# Nanobody edits against a DUF4369 domain-containing protein from Flavobacteriaceae

Target sequence: MKKVVCALLLATGALFMSCNKDNAKGNLTVTGNVDGFKQGKLYLYQIQDTVFKAIDSLTIKGDSKFKFTLNIDSPEVFFLTLDRGHTNSQDNQIMFFAEPGQMTINTTLKNFYSDAKVTGSKSQEVYDDYLKTRSLIIEKQNNLLVDIFNAEKENNITKKDSLNNLSKKLTIRKYLNAVNFAITHKESDASPYIALTDLYDANTKLLDTIYKSLSTDVLKHKYGKQLDEYIKERKAAEAQAPQVQPTSTEAQQ

Starting nanobody, numbered sequentially along the chain: QVQLVESGGGLVQAGGSLRLSCAASGSIIGIFTLGWYRQAPGKERELVAAIASDGLLTYADSVKGRFTISRDNAKNTVYLQMNSLKPEDTAVYYCNFELRVVGSKPLKKYDYWGKGTPVTVSS

Computed backbone of the complex, before any changes:
């Protein structure tokens, strides 16, 4: 192979463009820095079928800069993880929405998850915007729990019932927010991803509405294809569901 | 995979308090809902409290205002603070980490369960 020759020729100021990098390179480069990380391993995880698989790793020795090269067919979610922080922690993983091109992930060892800044992916930007809208609704739901708790302490049954009904409405609003976001972002791979993750138990008519709104490119990508397959599975299962609910046997477990 | 170890159970007088802990070990990849369930003798397992991955808190009606769920993501540990304990709180308490697999089959989820920690509340 001629990889070493190409590198040496670049150092001498002559460029041989006949060197082909595609046998060792991919269409996605993920670079970055984990500030304060002097020694250890970073792993890159992919979801393959129903499992998480480590598809690459990098040993850090003194220089906390890292680079991963991947070949992906379409935008896809990966996890960058910190090995052996002697804490097997959700704070030691960063989910990122990859797309072909160049991406950067900068963070710190101390706050690996919470300091993470991911750039270079439009899918990531759209998904981050979605999470902001969802967080507002979650905050309201949690505040209602405090109010329900206080109403219960006061033995105010009418107020407790009213607050419980509002909580049910907020759950519906969270669903509708996800549907609206997915439909209004039809050119993003985040939209079928939202449908598959946050709307998996929505009725198939809503899932069809999202699916049919997606751009031609998104429909051909990984999550567009997975959404199509999922909707077909749901419709097949619903076609075989009992038409009459049992009255007594459902209580037995 | 993931192993869950509960601790903090035991015998306590009515009106007392206990703090349960559940530490997860193993390689933890993905997004979890963290929960506590309980099973009294001869009863079905029931949800006590949960923290969803998006931060949503859920409590059973029978424990609202007396129990508080919390988490320490750095230690991958979930806690249940149990105050004003009653004899009907007597049960084996189970820690649960519920994980959804995303990207290939959207409805596949992994449930991890602890072995349980018994709690007895005497009158």
């Amino acid at each position: 192979m001629k990889k070493v020759v190409c590198a040496l020729l670049l150092a001498t100021g002559a460029l041989f463009m006949s060197c082909n990098k595609d046998n060792a390179k991919g269409n996605l480069t993920v670079t970055g820095n984990v500030d304060g990380f002097k020694q250890g391993k970073l792993y890159l995880y992919q979801i393959q079928d129903t499992v998480f698989k480590a598809i690459d790793s990098l040993t850090i020795k003194g220089d906390s800069k890292f680079k991963f090269t991947l070949n992906i067919d379409s935008p896809e979610v990966f996890f960058l993880t910190l090995d052996r922080g002697h804490t097997n922690s959700q704070d030691n993983q960063i989910m990122f929405f990859a797309e072909p091109g160049q991406m950067t992930i900068n963070t710190t060892l101390k706050n690996f998850y919470s300091d993470a800044k991911v750039t270079g992916s439009k899918s990531q930007e759209v998904y981050d915007d979605y999470l902001k809208t969802r967080s507002l609704i979650i905050e309201k739901q949690n505040n209602l729990l405090v109010d329900i708790f206080n109403a219960e302490k006061e033995n105010n049954i009418t107020k407790k019932d009213s607050l419980n009904n509002l909580s049910k409405k907020l759950t519906i609003r969270k669903y509708l927010n996800a549907v609206n976001f997915a439909i209004t972002h039809k050119e993003s791979d985040a939209s079928p991803y939202i449908a598959l993750t946050d709307l998996y138990d929505a009725n198939t008519k809503l899932l069809d509405t999202i699916y049919k709104s997606l751009s031609t490119d998104v429909l051909k990508h990984k999550y567009g294809k997975q959404l199509d397959e999922y909707i077909k599975e749901r419709k097949a299962a619903e076609a075989q569901a009992p038409q009459v609910q049992p009255t007594s046997t459902e209580a037995q477990q | 995979q993931v192993q869950l170890v509960e601790s903090g159970g035991g015998l306590v007088q009515a009106g007392g308090s206990l703090r349960l802990s559940c530490a997860a070990s193993g390689s933890i990849i993905g997004i979890f809902t963290l929960g506590w369930y309980r099973q009294a003798p001869g009863k079905e397992r029931e949800l006590v409290a949960a923290i969803a991955s998006d931060g949503l808190l859920t409590y059973a009606d029978s424990v609202k205002g007396r129990f508080t769920i919390s988490r320490d993501n750095a230690k991958n540990t979930v806690y249940l603070q149990m105050n004003s304990l009653k004899p009907e709180d007597t049960a084996v308490y189970y820690c649960n980490f519920e994980l959804r697999v995303v990207g290939s089959k959207p409805l596949k989820k992994y449930d991890y369960w602890g072995k349980g920690t018994p709690v007895t509340v005497s009158s």

All structures and outcomes here come from computed predictions, with no affinity measured.

## G26T/L56Y/S104Y

The binder's Gly26 (CDR1) hydrogen-bonds through its backbone to target Asn88, Leu56 (CDR2) rests on the target's helical Ile138 and Gln141, and Ser104 (CDR3) grazes the surface around target Thr50. Versus the running best, here the starting design, G26T/L56Y/S104Y is predicted to bind far worse. No reliable pose emerges. All three edits add bulk, so crowding is a possible cause.

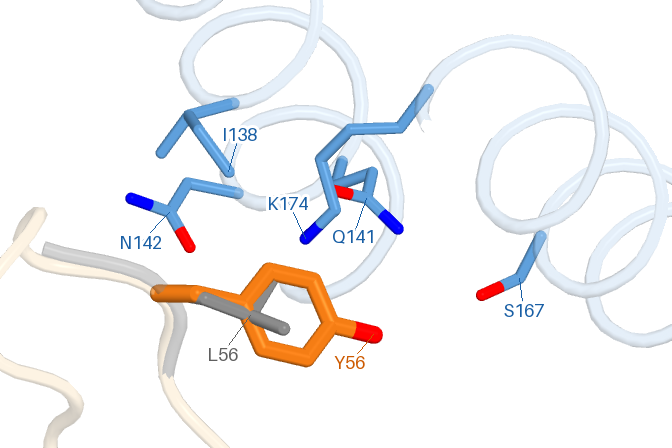
L56Y overlaid on the earlier pose near Ile138 and Gln141, with the old side chain gray, the new one orange and target residues blue. Each close-up shows one of several predicted models, with close polar atoms joined by dashes; the discussion ignores those that don't recur across predictions.

## I29F/G103F

Ile29 in CDR1 lies against the target's strand residues Tyr45, Phe52 and Thr81, while the backbone of Gly103 in CDR3 bonds to target Gln226. The binder bearing I29F/G103F is expected to underperform the running best by a wide margin. Its placement is uncertain. A rigid ring may fit poorly at 29, or position 103 may need glycine's backbone freedom.

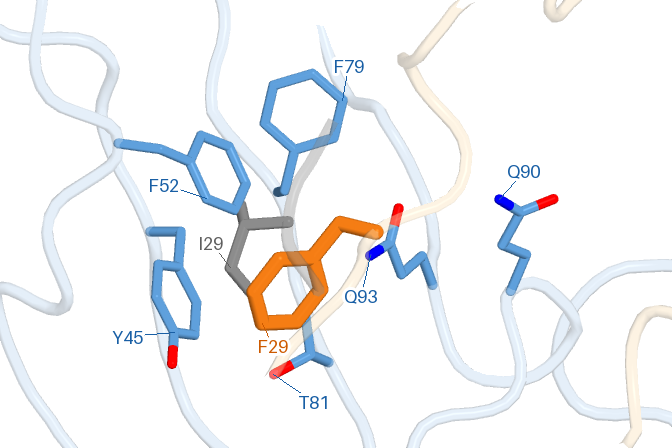
I29F beside target Tyr45, Phe52, Phe79 and Thr81.

## D54N/L56H/K108R

Asp54 in CDR2 forms a salt bridge with target Lys174 and touches Arg134 and Ile138. Leu56 also covers Ile138, and Lys108 in CDR3 leans on target Thr50. For the D54N/L56H/K108R mutant, the predicted strength of binding shrinks sharply. The complex cannot be modelled with confidence. Asparagine lacks the charge for a salt bridge and histidine is more polar than leucine, so either edit could contribute.

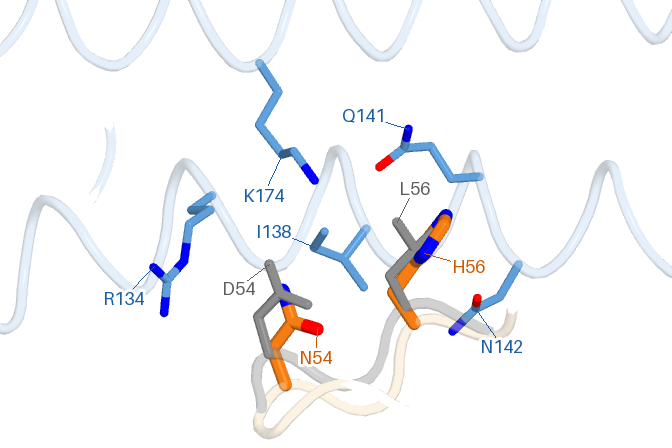
D54N and L56H overlaid on the earlier pose near target Arg134, Ile138 and Lys174.

## D54W/P106D/Y110D

Alongside the Asp54 salt bridge, these edits affect two CDR3 residues: Pro106, resting on target Tyr230, and Tyr110, bonded to the backbone of target Thr50. The computed effect of D54W/P106D/Y110D on binding, judged against the running best, is a large reduction. No dependable pose is found. Tryptophan may suit the basic patch poorly, although the new aspartates could also be responsible.

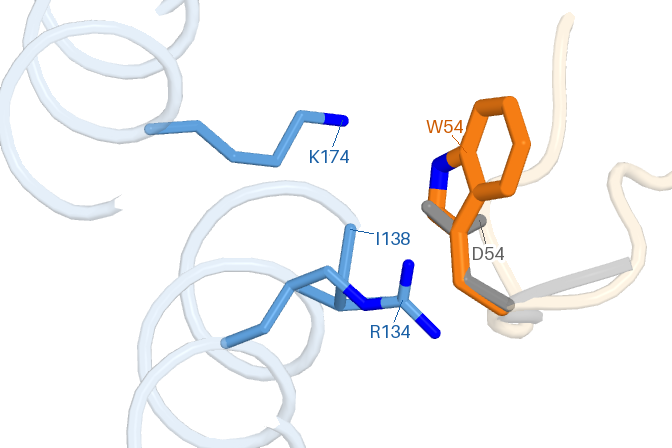
D54W overlaid on the earlier pose near target Arg134, Ile138 and Lys174.

## G30R/L56Y/R100L

The backbone of Gly30 in CDR1 bonds to target Gln93, Leu56 contacts target Ile138 and Gln141, and Arg100 in CDR3 lies on target Tyr200. Versus the running best, G30R/L56Y/R100L is predicted to bind much worse. The binder finds no convincing position. Tyr56 recurs, but a long side chain at 30 or the loss of an arginine beside an aromatic ring could matter equally.

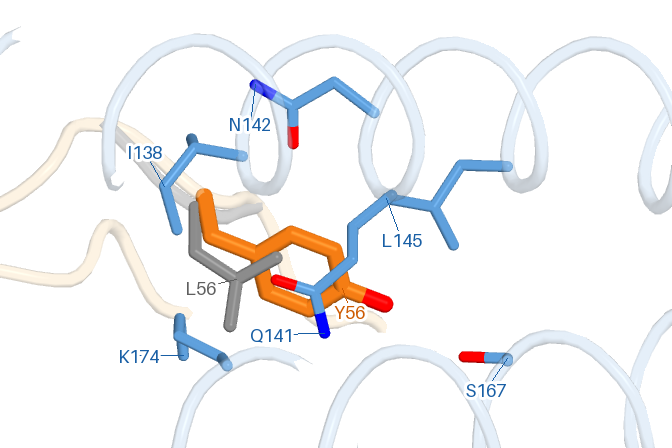
L56Y overlaid on the earlier pose near target Ile138, Gln141 and Asn142.

## G30W/D54W/L56D

The binder's Gly30, Asp54 and Leu56 engage target Gln93, Lys174 and Ile138, respectively. The binder bearing G30W/D54W/L56D is expected to fall far short of the running best. The pose is again unreliable. Plausibly, an acid at 56 cannot replace the one at 54 and puts charge against a nonpolar side chain.

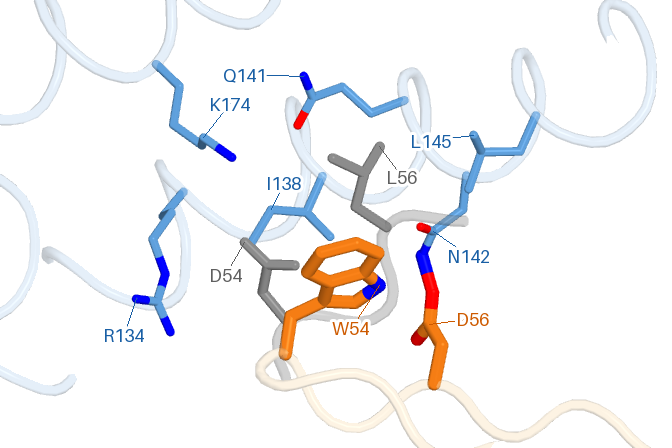
D54W and L56D near target Arg134, Ile138, Gln141 and Lys174.

## D54E/L57T/K105Y

Asp54 pairs with target Lys174, Leu57 in CDR2 touches target Asn142 and bonds to it through the backbone, and Lys105 in CDR3 skims target Asp49 and Thr50. For the D54E/L57T/K105Y mutant, modelled binding weakens greatly. No trustworthy complex results. Glutamate preserves the charge, so aspartate's shorter reach may matter, unless the other edits account for the loss.

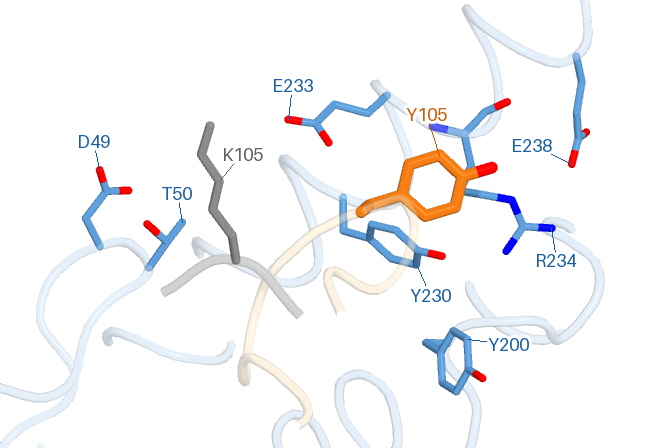
K105Y overlaid on the earlier pose near target Asp49, Thr50 and Glu233.

## P106S/Y110A

In CDR3, Pro106 sits on target Tyr230, and Tyr110 hydrogen-bonds to the backbone of target Thr50. The predicted effect of P106S/Y110A on binding is a large improvement, and this mutant becomes the running best.

Ser106 only brushes target Tyr230 and Glu233, while Ala110 rests on Thr50. Elsewhere, binder Ile31 reaches target Phe52, Leu57 reaches Leu145, and framework Asn73 gains a backbone bond with Gln90. Binder Ile29 leaves Tyr45 and Thr81, and Ala74 loses its bond to Asp91. A less bulky CDR3 may let the whole binder settle better, though neither edit is tested alone.

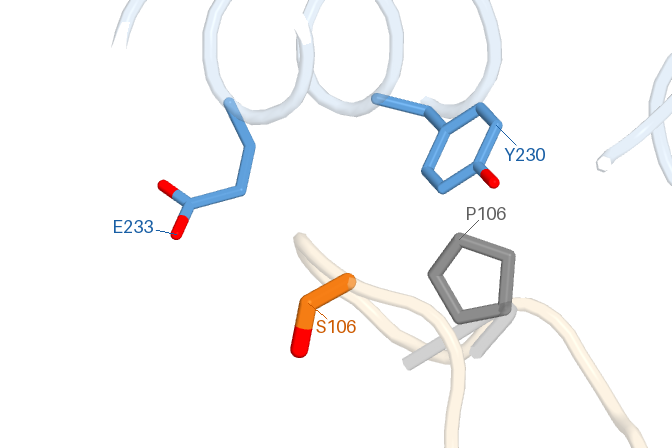
P106S near target Tyr230 and Glu233, with the old binder overlaid on the new pose.

## L56Y/V101I/K108L

In the new running best, Leu56 contacts target Ile138 and Gln141, Val101 in CDR3 touches target Ile47 and Asp49, and Lys108 also meets Asp49. Versus that design, L56Y/V101I/K108L is predicted to bind far worse.

Tyr56 keeps Gln141 but loses Ile138. Ile101 retains Ile47, and both it and Leu108 trade Asp49 for Thr50. Poorer cover of the helix and removal of a positive charge near Asp49 are both plausible costs.

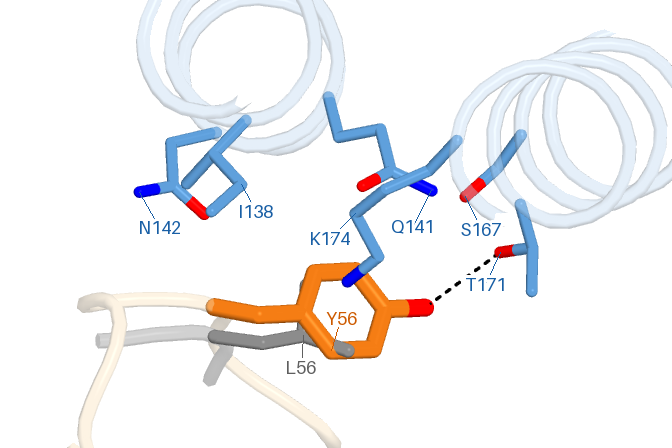
L56Y beside target Ile138, Gln141 and Asn142.

## I29L/L99Q

Ile29 now contacts target Phe52, Phe79 and Gln93, while Leu99 in CDR3 lies on target Thr50 and Phe52. The binder bearing I29L/L99Q is expected to perform much like the running best, and the edits are not carried forward.

Leu29 meets Tyr45 and Phe52, and Gln99 keeps Phe52. Binder Val101 gains Thr50 and Phe52, while Ile31 loses Phe52. This aromatic patch seems to accept a similarly sized aliphatic residue at 29, with gains and losses roughly cancelling.

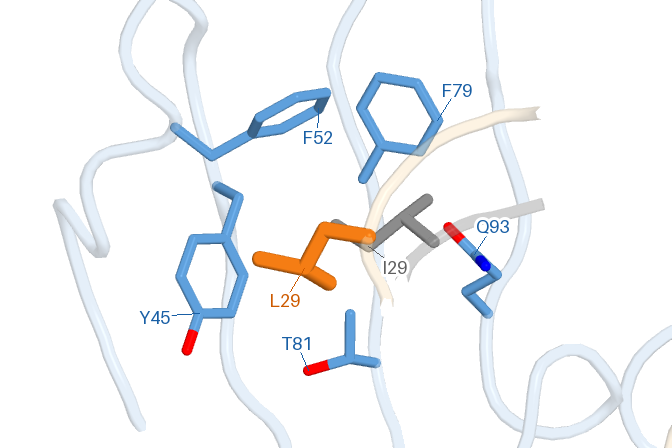
I29L beside target Tyr45, Phe52 and Phe79.

## I28L/G103L

Ile28 in CDR1 touches target Gln90, and the Gly103 backbone bonds to target Gln226. For the I28L/G103L mutant, predicted binding drops steeply.

Leu28 moves to target Phe52 and Gln93, and Leu103 meets Asp49 instead of Gln226. The binder also loses the Asn73 bond to Gln90 and the Val101 contact with Ile47. As with phenylalanine, a side chain at 103 may distort CDR3, although CDR1 is disturbed too.

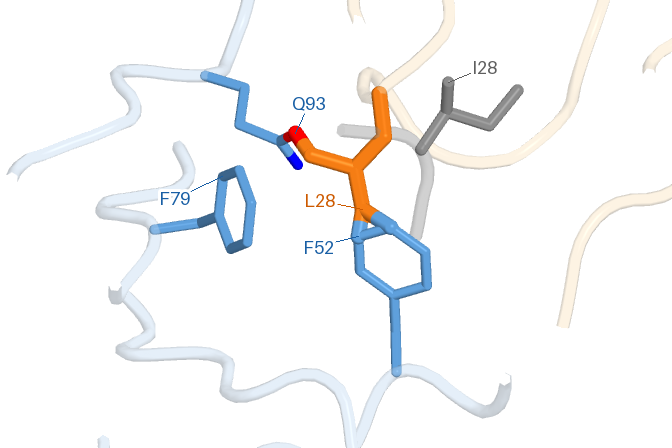
I28L near target Phe52, Phe79 and Gln93, with the old binder overlaid on the new pose.

## I29V/D54L/R100H

The binder's Ile29 lies on target Phe52, Phe79 and Gln93, Asp54 pairs with Lys174, and Arg100 rests on Tyr200. The computed effect of I29V/D54L/R100H on binding, judged against the running best, is a large reduction.

The pose shifts. Val29 keeps the phenylalanines and His100 keeps Tyr200, but Leu54 lies against target Lys174, Tyr175 and Asp198 without a salt bridge. Binder Gly55 loses Asn142 and Leu56 loses Ile138, suggesting that aspartate's charge and shape together hold CDR2 in register.

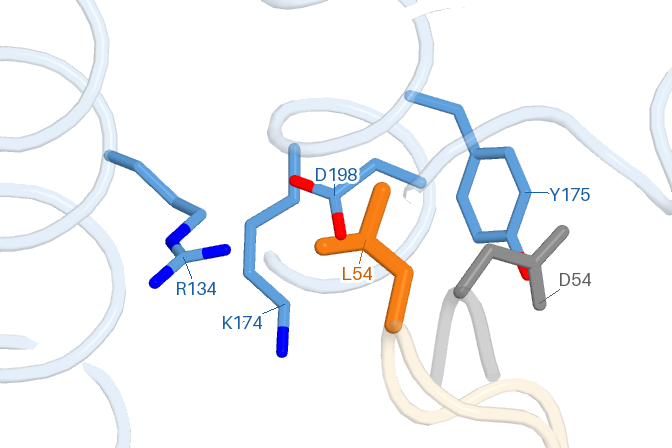
D54L near target Arg134, Lys174, Tyr175 and Asp198, with the old binder overlaid on the new pose.

## I29D/R100Q/V102R

Ile29 touches target Phe52 and Phe79, Arg100 touches Tyr200, and Val102 in CDR3 nestles against the target's helical Leu196 and Tyr230. Versus the running best, I29D/R100Q/V102R is predicted to bind far worse. No credible pose remains. Charges at two largely nonpolar contacts are a likely cause.

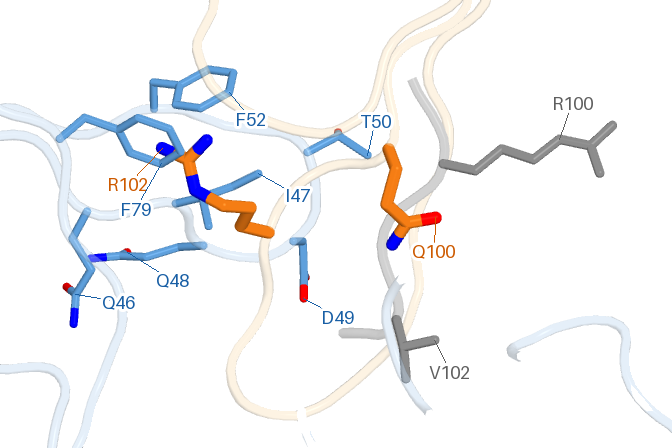
V102R and R100Q overlaid on the earlier pose, with target Ile47, Asp49, Thr50 and Phe52.

## L99Q/V101L/S106P

Leu99 contacts target Thr50 and Phe52, Val101 contacts Ile47 and Asp49, and Ser106 grazes Tyr230 and Glu233. The binder bearing L99Q/V101L/S106P is expected to outperform the running best, and so replaces it.

The pose shifts, with Leu101 spanning target Ile47 and Phe52, while Gln99 only brushes Phe52 and Pro106 skims Glu233. Binder Ile29 regains Tyr45 and Asn73 bonds to Asp91, though Ile31 leaves Phe52 and Leu107 leaves Tyr200. Leucine's longer reach may suit the nonpolar strand surface, but its contribution is not isolated. Proline's return suggests that Ser106 is dispensable.

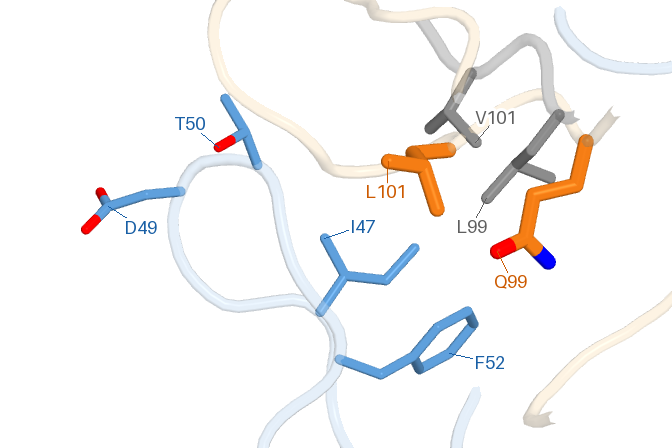
V101L and L99Q beside target Ile47, Thr50 and Phe52.

## The resulting design

The best design overall carries L99Q/V101L/Y110A. It has a confidently modelled interface and is predicted to bind far better than the start.

Final sequence: QVQLVESGGGLVQAGGSLRLSCAASGSIIGIFTLGWYRQAPGKERELVAAIASDGLLTYADSVKGRFTISRDNAKNTVYLQMNSLKPEDTAVYYCNFEQRLVGSKPLKKADYWGKGTPVTVSS

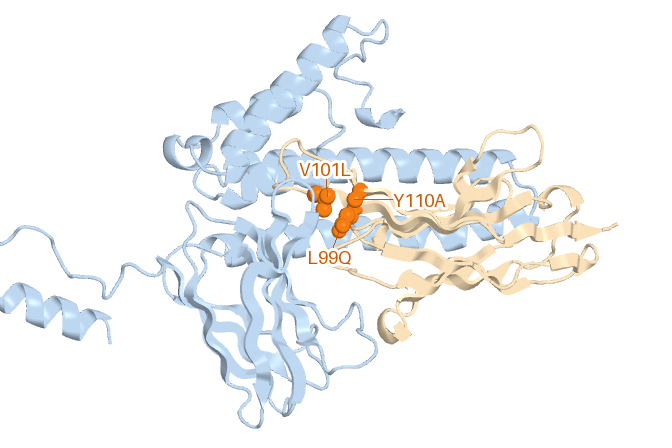
The final complex, with the target pale blue, the binder pale orange and side chains that differ from the start as orange spheres.

## What this target wants from a binder

Because edits always come in groups, preferences at single positions are inferences. Along the target's helices, the predictions favor an unchanged CDR2: Asp54 paired with Lys174, Leu56 on Ile138, and Gly55 and Leu57 bonded to Asn142. On the strand surface around Tyr45, Ile47, Phe52 and Phe79, they favor medium aliphatic side chains, namely isoleucine or leucine at binder position 29 and leucine at 101.

The favored binder also keeps Arg100 on target Tyr200, Val102 among Tyr193, Leu196 and Tyr223, and glycines at 30 and 103 bonded to Gln93 and Gln226. Framework Asn73 and Asn76 hold the target loop from Asn88 to Asp91. Alanine suits binder position 110, and glutamine is accepted at 99.

The predictions argue against replacing the binder's Asp54, Leu56 or Arg100, adding bulk at 30 or 103, and placing charge at 29 or 102.